# A minibinder interface with a Halobacteriales antioxidant protein

The starting design was a 71-residue helical minibinder, modelled against an alkyl hydroperoxide reductase subunit C/thiol specific antioxidant domain-containing protein from Halobacteriales. All structures and outcomes were computed, not measured in an assay.

Target sequence: MSDGMQWIVRFELPNGGPGPETVASDDLAAEYDAIAVLLFRDHYCQVSRDRAAAYSDAVDAFLDEGIALVAGLPDSEDRADYWRERYDLDFPVLADAADATPDTEETAAGPGASAPAAMADGTPRFDAFADVELGVDSLPAVGVLDTSSKFPRLVHAEGGDTIQDCPSPEGALDAATDAVE

Starting design: SRRRERELRGQIERVAARSEDARDDAADIKGDIAENGPRPIEEMLAAAPDDFSPDVQRLARLSIELYRARQ

The two are predicted to dock like this:
């Protein structure tokens, strides 16, 4: 965990929500002091859906503290778009699925492959957000990236023993403001 | 068989009628299975079955069974 490269989380990802077609950490770092990243477990996860709604209601509280709020979905851009529309989310939903393992069912996982392999074997579901995911025991979870300097540094990651332990928006905001002091 | 397929489709339709979320999930699961086969959905359910709504769990199991009945 002490390797500096494992702590830098740079991204430029397709945005399923309002705003630009891609969202880049460099652009967010220019405007905000931190990025809170809500990582969804998968397209069908009910706890992820419930947390998305709760965080959407709290976006203004994050912005008031100089913290951008984004979500990661380990799925296609089309599904990130669908999340934004289906749940009326007020923050970007970024598509960041890790590629399917080529030695299993690569041909069956052609265009439109929707779910990555399960986390049970330790393989990350996310690509750009993999280091955030590996810092927690379960998804959904929240990572906090300190963007007070140019390179977004992962300073906090919080999930739990179960998916029900994903922090509330209030808890995540408190953790984010504490982490970037 | 055609009778089993008809029964499975009917059960899927009844669950999908419970809500808009169930309807959308049924369509998405069907599409996922058509594109990728049933294994990714099976693995997802096996890894964390309690993390899904009962409707999603039931839709997925029925949809996998329908796929296999047609093979």
């Amino acid at each position: 965990m002490s390797d500096g490269m494992q702590w830098i989380v740079r991204f430029e990802l397709p945005n399923g929500g309002p705003g630009p077609e891609t969202v880049a950490s460099d652009d967010l770092a220019a405007e905000y002091d931190a990025i809170a990243v809500l990582l969804f477990r998968d397209h069908y996860c009910q706890v992820s859906r419930d947390r998305a709604a709760a965080y959407s209601d709290a976006v203004d509280a994050f912005l008031d503290e100089g913290i951008a709020l984004v979500a990661g979905l380990p799925d296609s851009e089309d599904r990130a778009d669908y999340w934004r529309e289906r749940y009326d989310l007020d923050f970007p939903v970024l598509a960041d699925a890790a590629d399917a393992t080529p030695d299993t069912e690569e041909t069956a996982a052609g265009p439109g492959a929707s779910a990555p392999a399960a986390m049970a074997d330790g393989t990350p579901r996310f690509d750009a957000f993999a280091d955030v995911e590996l810092g927690v025991d379960s998804l959904p979870a929240v990572g906090v990236l300190d963007t007070s300097s140019k390179f977004p540094r992962l300073v906090h990651a919080e999930g739990g023993d179960t998916i029900q332990d994903c922090p509330s928006p209030e808890g995540a905001l408190d953790a984010a403001t504490d982490a970037v002091e | 068989s055609r009778r089993r397929e008809r029964e499975l489709r009917g059960q899927i339709e009844r669950v999908a009628a419970r809500s808009e979320d169930a309807r959308d999930d049924a369509a998405d699961i069907k599409g996922d299975i058509a594109e990728n086969g049933p294994r990714p959905i099976e693995e997802m359910l096996a890894a964390a079955p309690d993390d899904f709504s009962p409707d999603v769990q039931r839709l997925a199991r029925l949809s996998i069974e329908l796929y296999r009945a047609r093979q």

The binder's second helix presented Asp24, Asp25 and Asp32 to target Arg86, Arg49 and Arg79, respectively. Binder Asp28, Ile29, Met44 and Phe52 were among the residues gathered around Tyr44, in a target loop, while binder Asp51 paired with target Arg41. Each mutant was made from, and compared with, the parent sequence, meaning the best design at that point.

## The third helix and the facing aspartates

Following A47Y, in the third helix, the complex showed greatly impaired predicted binding. Binder Ala47 had made no lasting target contact, and the mutant could not be placed reliably. A bulky ring may have been difficult to accommodate at this edge of the interface.

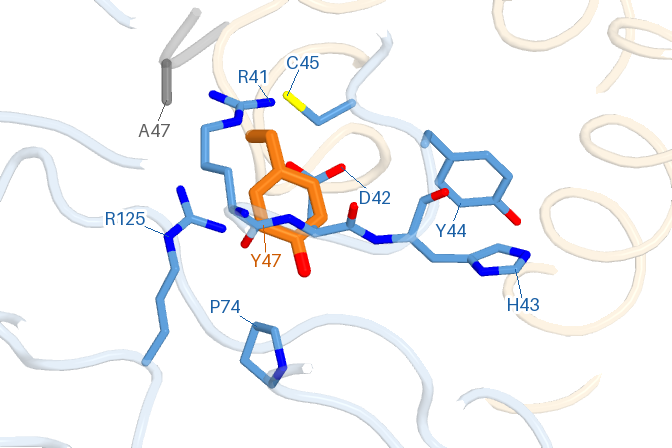
A47Y laid onto the parent's pose near target Arg41, Asp42 and Arg125, with the old side chain gray, the new one orange and target residues blue. In every panel, a dashed line is a polar contact in that particular model; the description keeps to bonds found in a majority of the models.

When D24A and D25N were applied together, predicted binding fell steeply. Binder Asp24 had hydrogen-bonded to target Tyr82, and both aspartates had formed salt bridges. No dependable binding arrangement remained, suggesting that the negative charges mattered, although their contributions could not be separated.

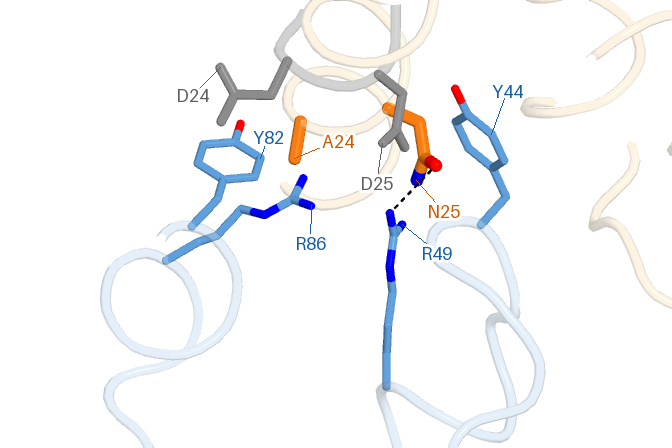
D24A and D25N beside target Tyr44, Arg49, Tyr82 and Arg86.

The A47Q mutant roughly matched the parent sequence in computed affinity and was not retained. Unlike alanine, the glutamine grazed target Arg125. Its flexibility may explain why it was tolerated where tyrosine was not.

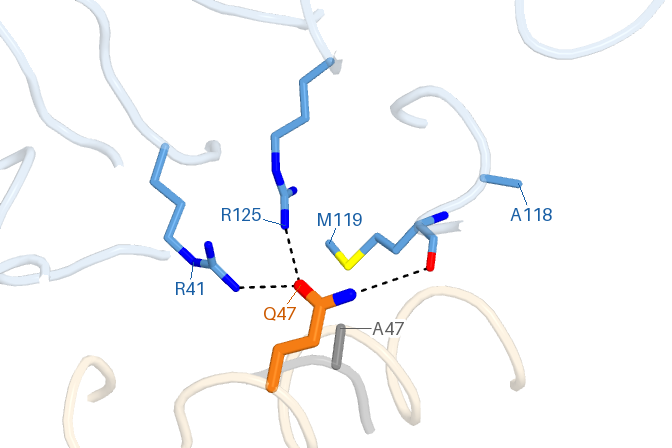
A47Q near target Arg41, Met119 and Arg125.

## The binder loop and neighbouring helices

Against the parent sequence, E35R with D51Q was predicted to give a far better binder. In the binder loop, Gln51 gave up the salt bridge to target Arg41 but still lay against it. It kept a backbone hydrogen bond to target Gln46, exchanged contact with target Ile163 for Cys45, and hydrogen-bonded to the backbone of target Leu139. Elsewhere, binder Asp21 engaged target Arg49 and Tyr87, and binder Asp25 settled against target Tyr44.

In the second helix, Glu35 had lacked a steady partner, and Arg35 brought a positive charge close to target Arg79, which offered no obvious benefit. The contacts therefore pointed toward Gln51, but neither mutation was tested alone. Both were carried forward.

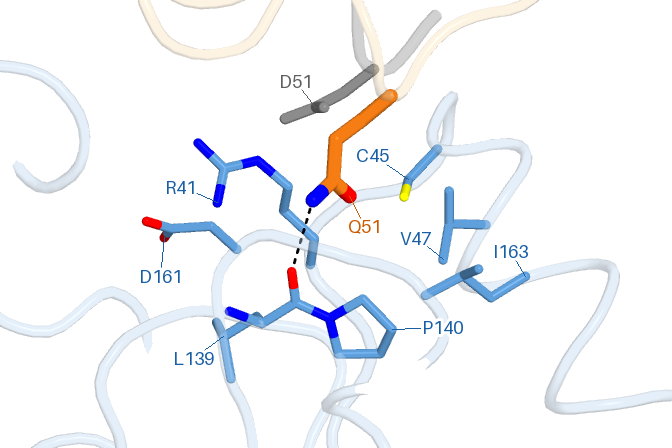
D51Q among target Arg41, Cys45, Leu139 and Ile163.

Following E20P and D28F, modelled binding was severely impaired, with no reliable placement on the target. Binder Glu20 had formed a salt bridge with target Arg86, and binder Asp28 had hydrogen-bonded to target His43 and Tyr44. Proline may have distorted the second helix, phenylalanine may have crowded a polar site, or both.

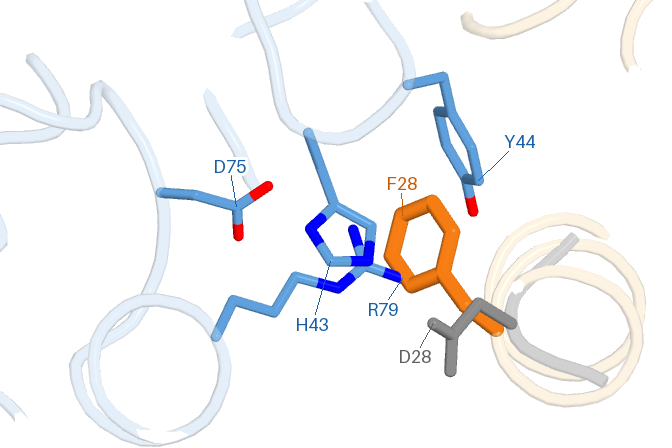
D28F laid onto the parent's pose beside target His43, Tyr44 and Arg79.

When D24W was introduced, predicted binding dropped sharply. The tryptophan rested against target Arg86, abandoning the aspartate's hydrogen bond and packing with target Tyr82. Binder Asp25 gained a salt bridge to target Arg86, while binder Asp21 lost its bridge to target Arg49. Added aromatic surface apparently could not replace the original polar arrangement.

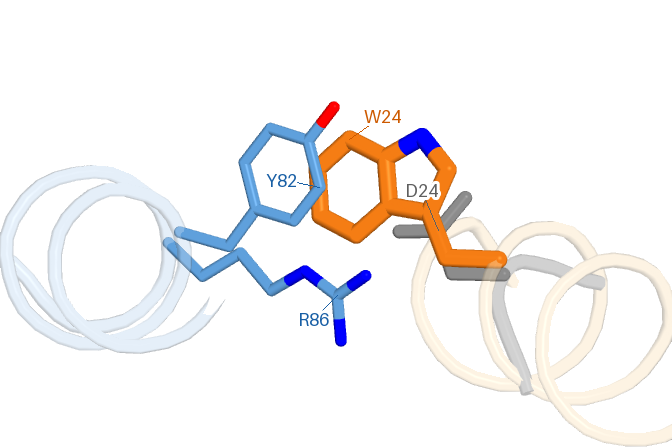
D24W with target Tyr82 and Arg86.

The A47Y mutant, made this time from the updated parent sequence, had lower computed affinity than that parent. Alanine had only brushed target Arg41, whereas tyrosine pressed against target Arg41 and Met119. These added contacts did not explain the decline, though crowding again seemed possible.

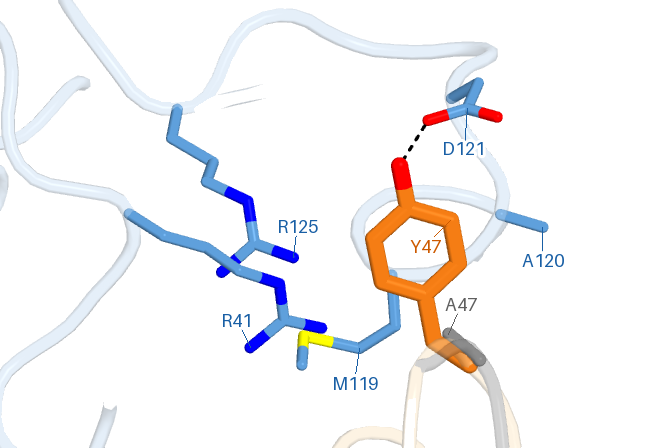
A47Y beside target Arg41, Met119 and Arg125.

## The surfaces around target Tyr44 and Arg79

Relative to the parent sequence, D32L with N36D was predicted to leave a much poorer binder, and no trustworthy complex emerged. Binder Asp32 had hydrogen-bonded to target Tyr44 and paired with target Arg79, neither of which a leucine side chain can do. Binder Asn36, further along the second helix, had merely skimmed target Ala109 and Gly110, making Asp32 the likelier, though unproven, source of the loss.

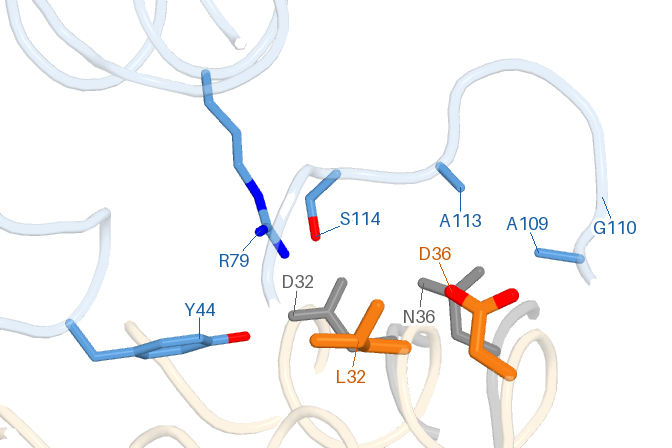
D32L and N36D laid onto the parent's pose near target Tyr44, Arg79, Ala109 and Gly110.

Following D25E and D32M, predicted binding was greatly weakened and the binder's position became uncertain. Methionine removed the same polar interactions at position 32. Glutamate preserved the charge at binder position 25, but its extra length may have disturbed the fit with target Arg49 and Tyr44. Either mutation could have contributed.

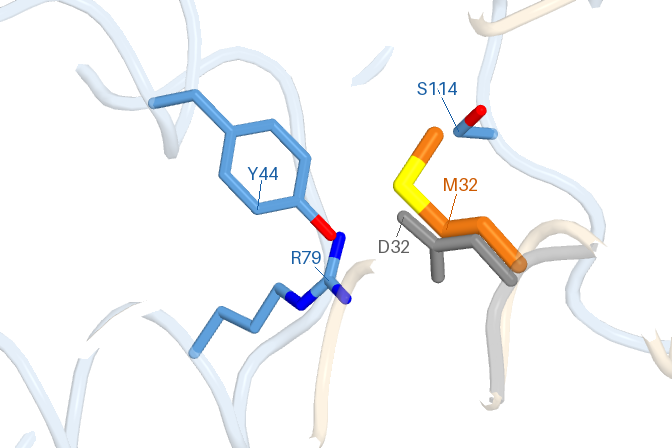
D32M laid onto the parent's pose near target Tyr44, Arg79 and Ser114.

When D32Q was applied alone, computed binding again fell steeply. Glutamine hydrogen-bonded to target Ser114 instead of engaging target Tyr44 and Arg79. The binder shifted, and its Asp28 left target His43 and took over the salt bridge with Arg79. Polarity alone thus seemed insufficient at position 32, where a short, charged side chain probably held the helix in register.

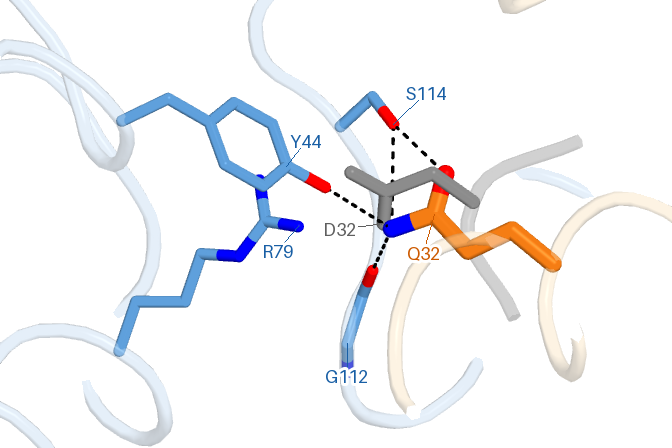
D32Q with target Tyr44, Arg79 and Ser114.

The M44V mutant had far lower predicted affinity than the parent sequence. From the third helix, methionine had lain against target Asp42 and Tyr44, whereas valine made only glancing contact with target Arg41, Asp42 and Arg125. The binder moved, bringing its Ile41 onto target Tyr44 but separating its Asp25 from that ring and its Asp21 from target Arg49 and Tyr87. The short, branched valine probably lacked the necessary reach.

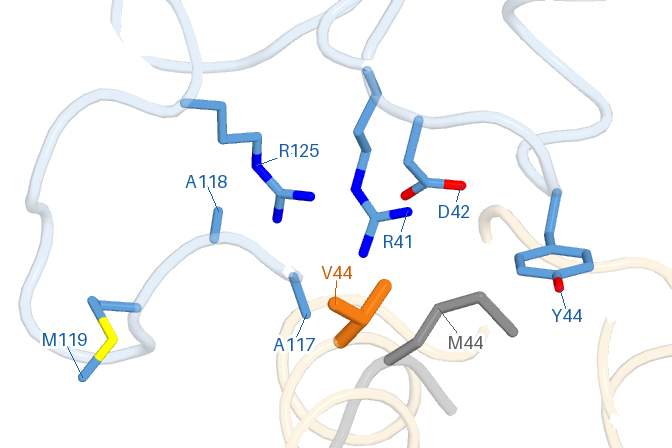
M44V near target Arg41, Asp42, Tyr44 and Arg125.

Against the parent sequence, I29L was predicted to yield a better binder, and it was carried forward. Both isomers lay against target Tyr44 from the second helix, with the same backbone hydrogen bond. The contacts did not explain the gain, although leucine's different branching and greater helix propensity may have helped.

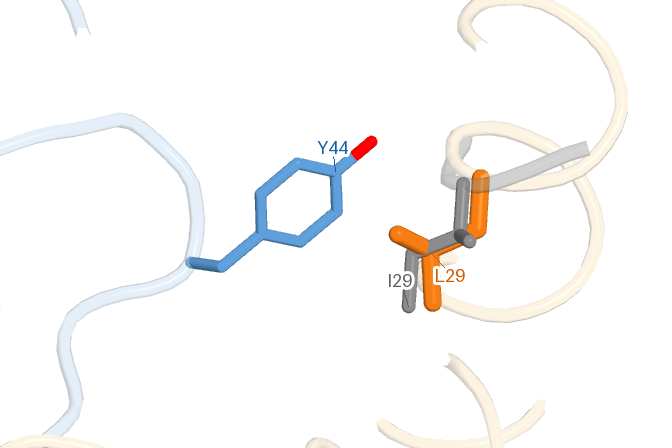
I29L against target Tyr44.

## The rim and centre of the interface

Following N36Q and D50Y, the complex showed impaired predicted binding. Binder position 36 had no persistent partner before or after. In the binder loop, a faint contact from Asp50 to target Gln164 gave way to an equally faint one from Tyr50 to target Val47. Neither change clearly accounted for the loss.

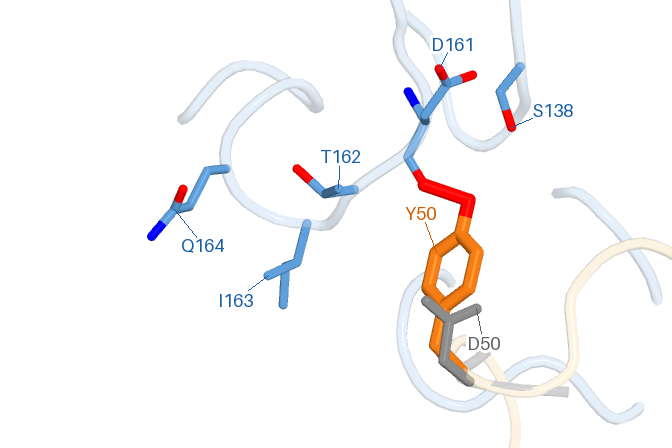
D50Y near target Ser138, Asp161, Ile163 and Gln164.

When L29K was introduced, predicted binding fell heavily and the binder could not be positioned with confidence. Leucine had offered target Tyr44 a nonpolar surface, and burying lysine's charge there was probably costly.

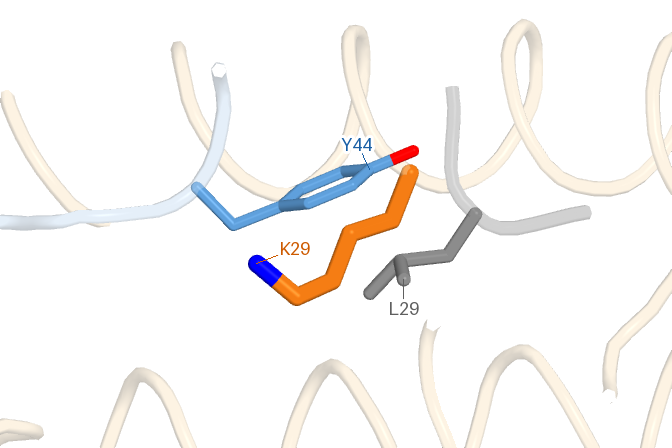
L29K beside target Tyr44.

The D28P mutant was far below the parent sequence in computed affinity, with no convincing bound arrangement. Binder Asp28 had nestled against target His43 and Tyr44 and hydrogen-bonded to both. Proline lacks both the carboxylate and the backbone amide hydrogen that sustains a helix, so lost contacts and distortion were each plausible causes.

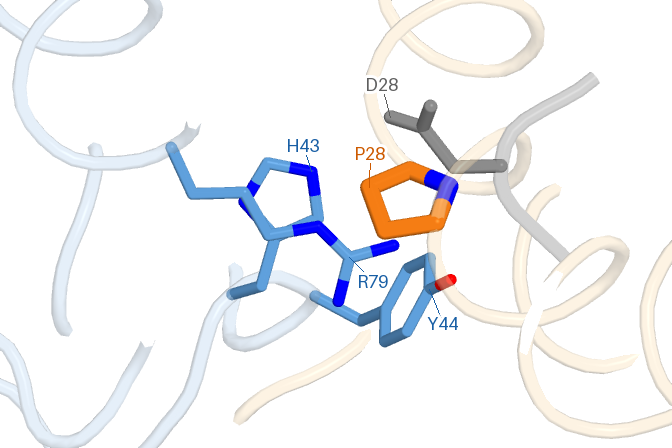
D28P laid onto the parent's pose near target His43, Tyr44 and Arg79.

Compared with the parent sequence, F52Y was predicted to make a better binder, and it was retained. The ring in the binder loop stayed against target Asp42, Tyr44 and Cys45, while the tyrosine added a hydrogen bond to Asp42. Neighbouring binder Gln51 gained a backbone hydrogen bond with target Val47 and lost a hydrogen bond to target Arg41. The benefit plausibly came from adding a hydroxyl without sacrificing aromatic packing.

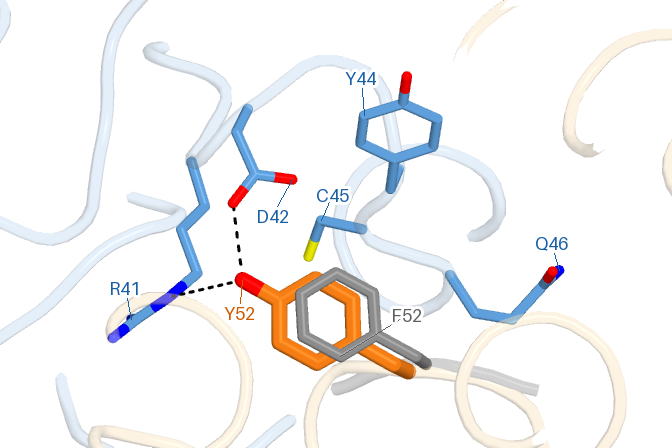
F52Y with target Asp42, Tyr44 and Cys45.

Following L29I and P40D, predicted binding was essentially unchanged, and neither mutation was kept. Isoleucine preserved leucine's contacts with target Tyr44. In the third helix, Pro40 had scarcely reached target Ala117, whereas Asp40 lay against target Pro116 and Ala117 and hydrogen-bonded to the latter's backbone. This may have offset the return to isoleucine, but P40D was not examined alone.

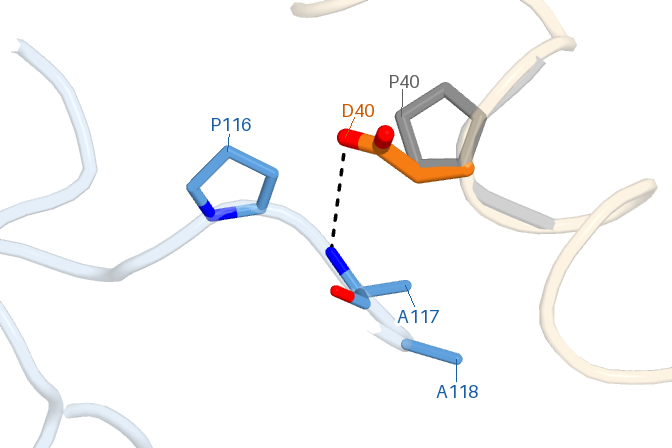
P40D beside target Pro116, Ala117 and Ala118.

## The interface as a whole

The best design carried I29L, E35R, D51Q and F52Y. It was predicted to bind far better than the starting design, and its interface was modelled with confidence.

Final design: SRRRERELRGQIERVAARSEDARDDAADLKGDIARNGPRPIEEMLAAAPDQYSPDVQRLARLSIELYRARQ

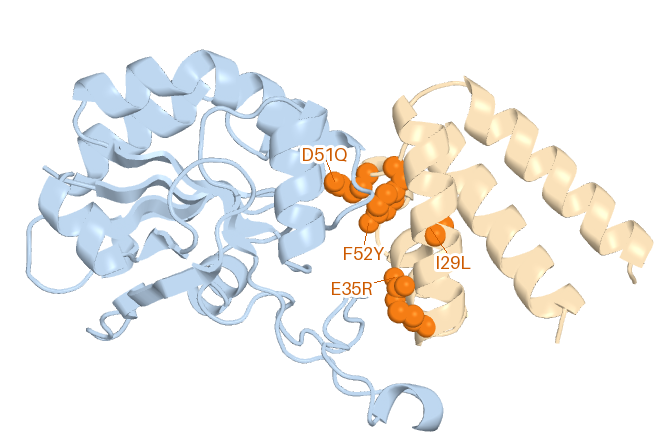
The final complex, with the target pale blue, the binder pale orange and the side chains changed by I29L, E35R, D51Q and F52Y as orange spheres.

The predictions favored a binder that surrounded target Tyr44 with nonpolar surface: leucine at position 29, a long methionine at 44, and a tyrosine at 52 that also hydrogen-bonded to target Asp42. Alongside these, they favored an acidic face on the second helix, with Asp24 meeting target Tyr82, Asp28 meeting target His43, and Asp32 linking target Tyr44 and Arg79. Binder Glu20, Asp21 and Asp25 complemented the charges of target Arg49 and Arg86. A neutral, polar Gln51 lay along the target backbone, although its advantage was seen only together with binder Arg35.

The predictions disfavored uncharged replacements for binder Asp32, lysine at 29, valine at 44, proline in the second helix, and bulky aromatic residues at 24 or 47. Extra contact was no guarantee of better predicted binding, and the single mutations that improved it were conservative ones that preserved the packing around target Tyr44.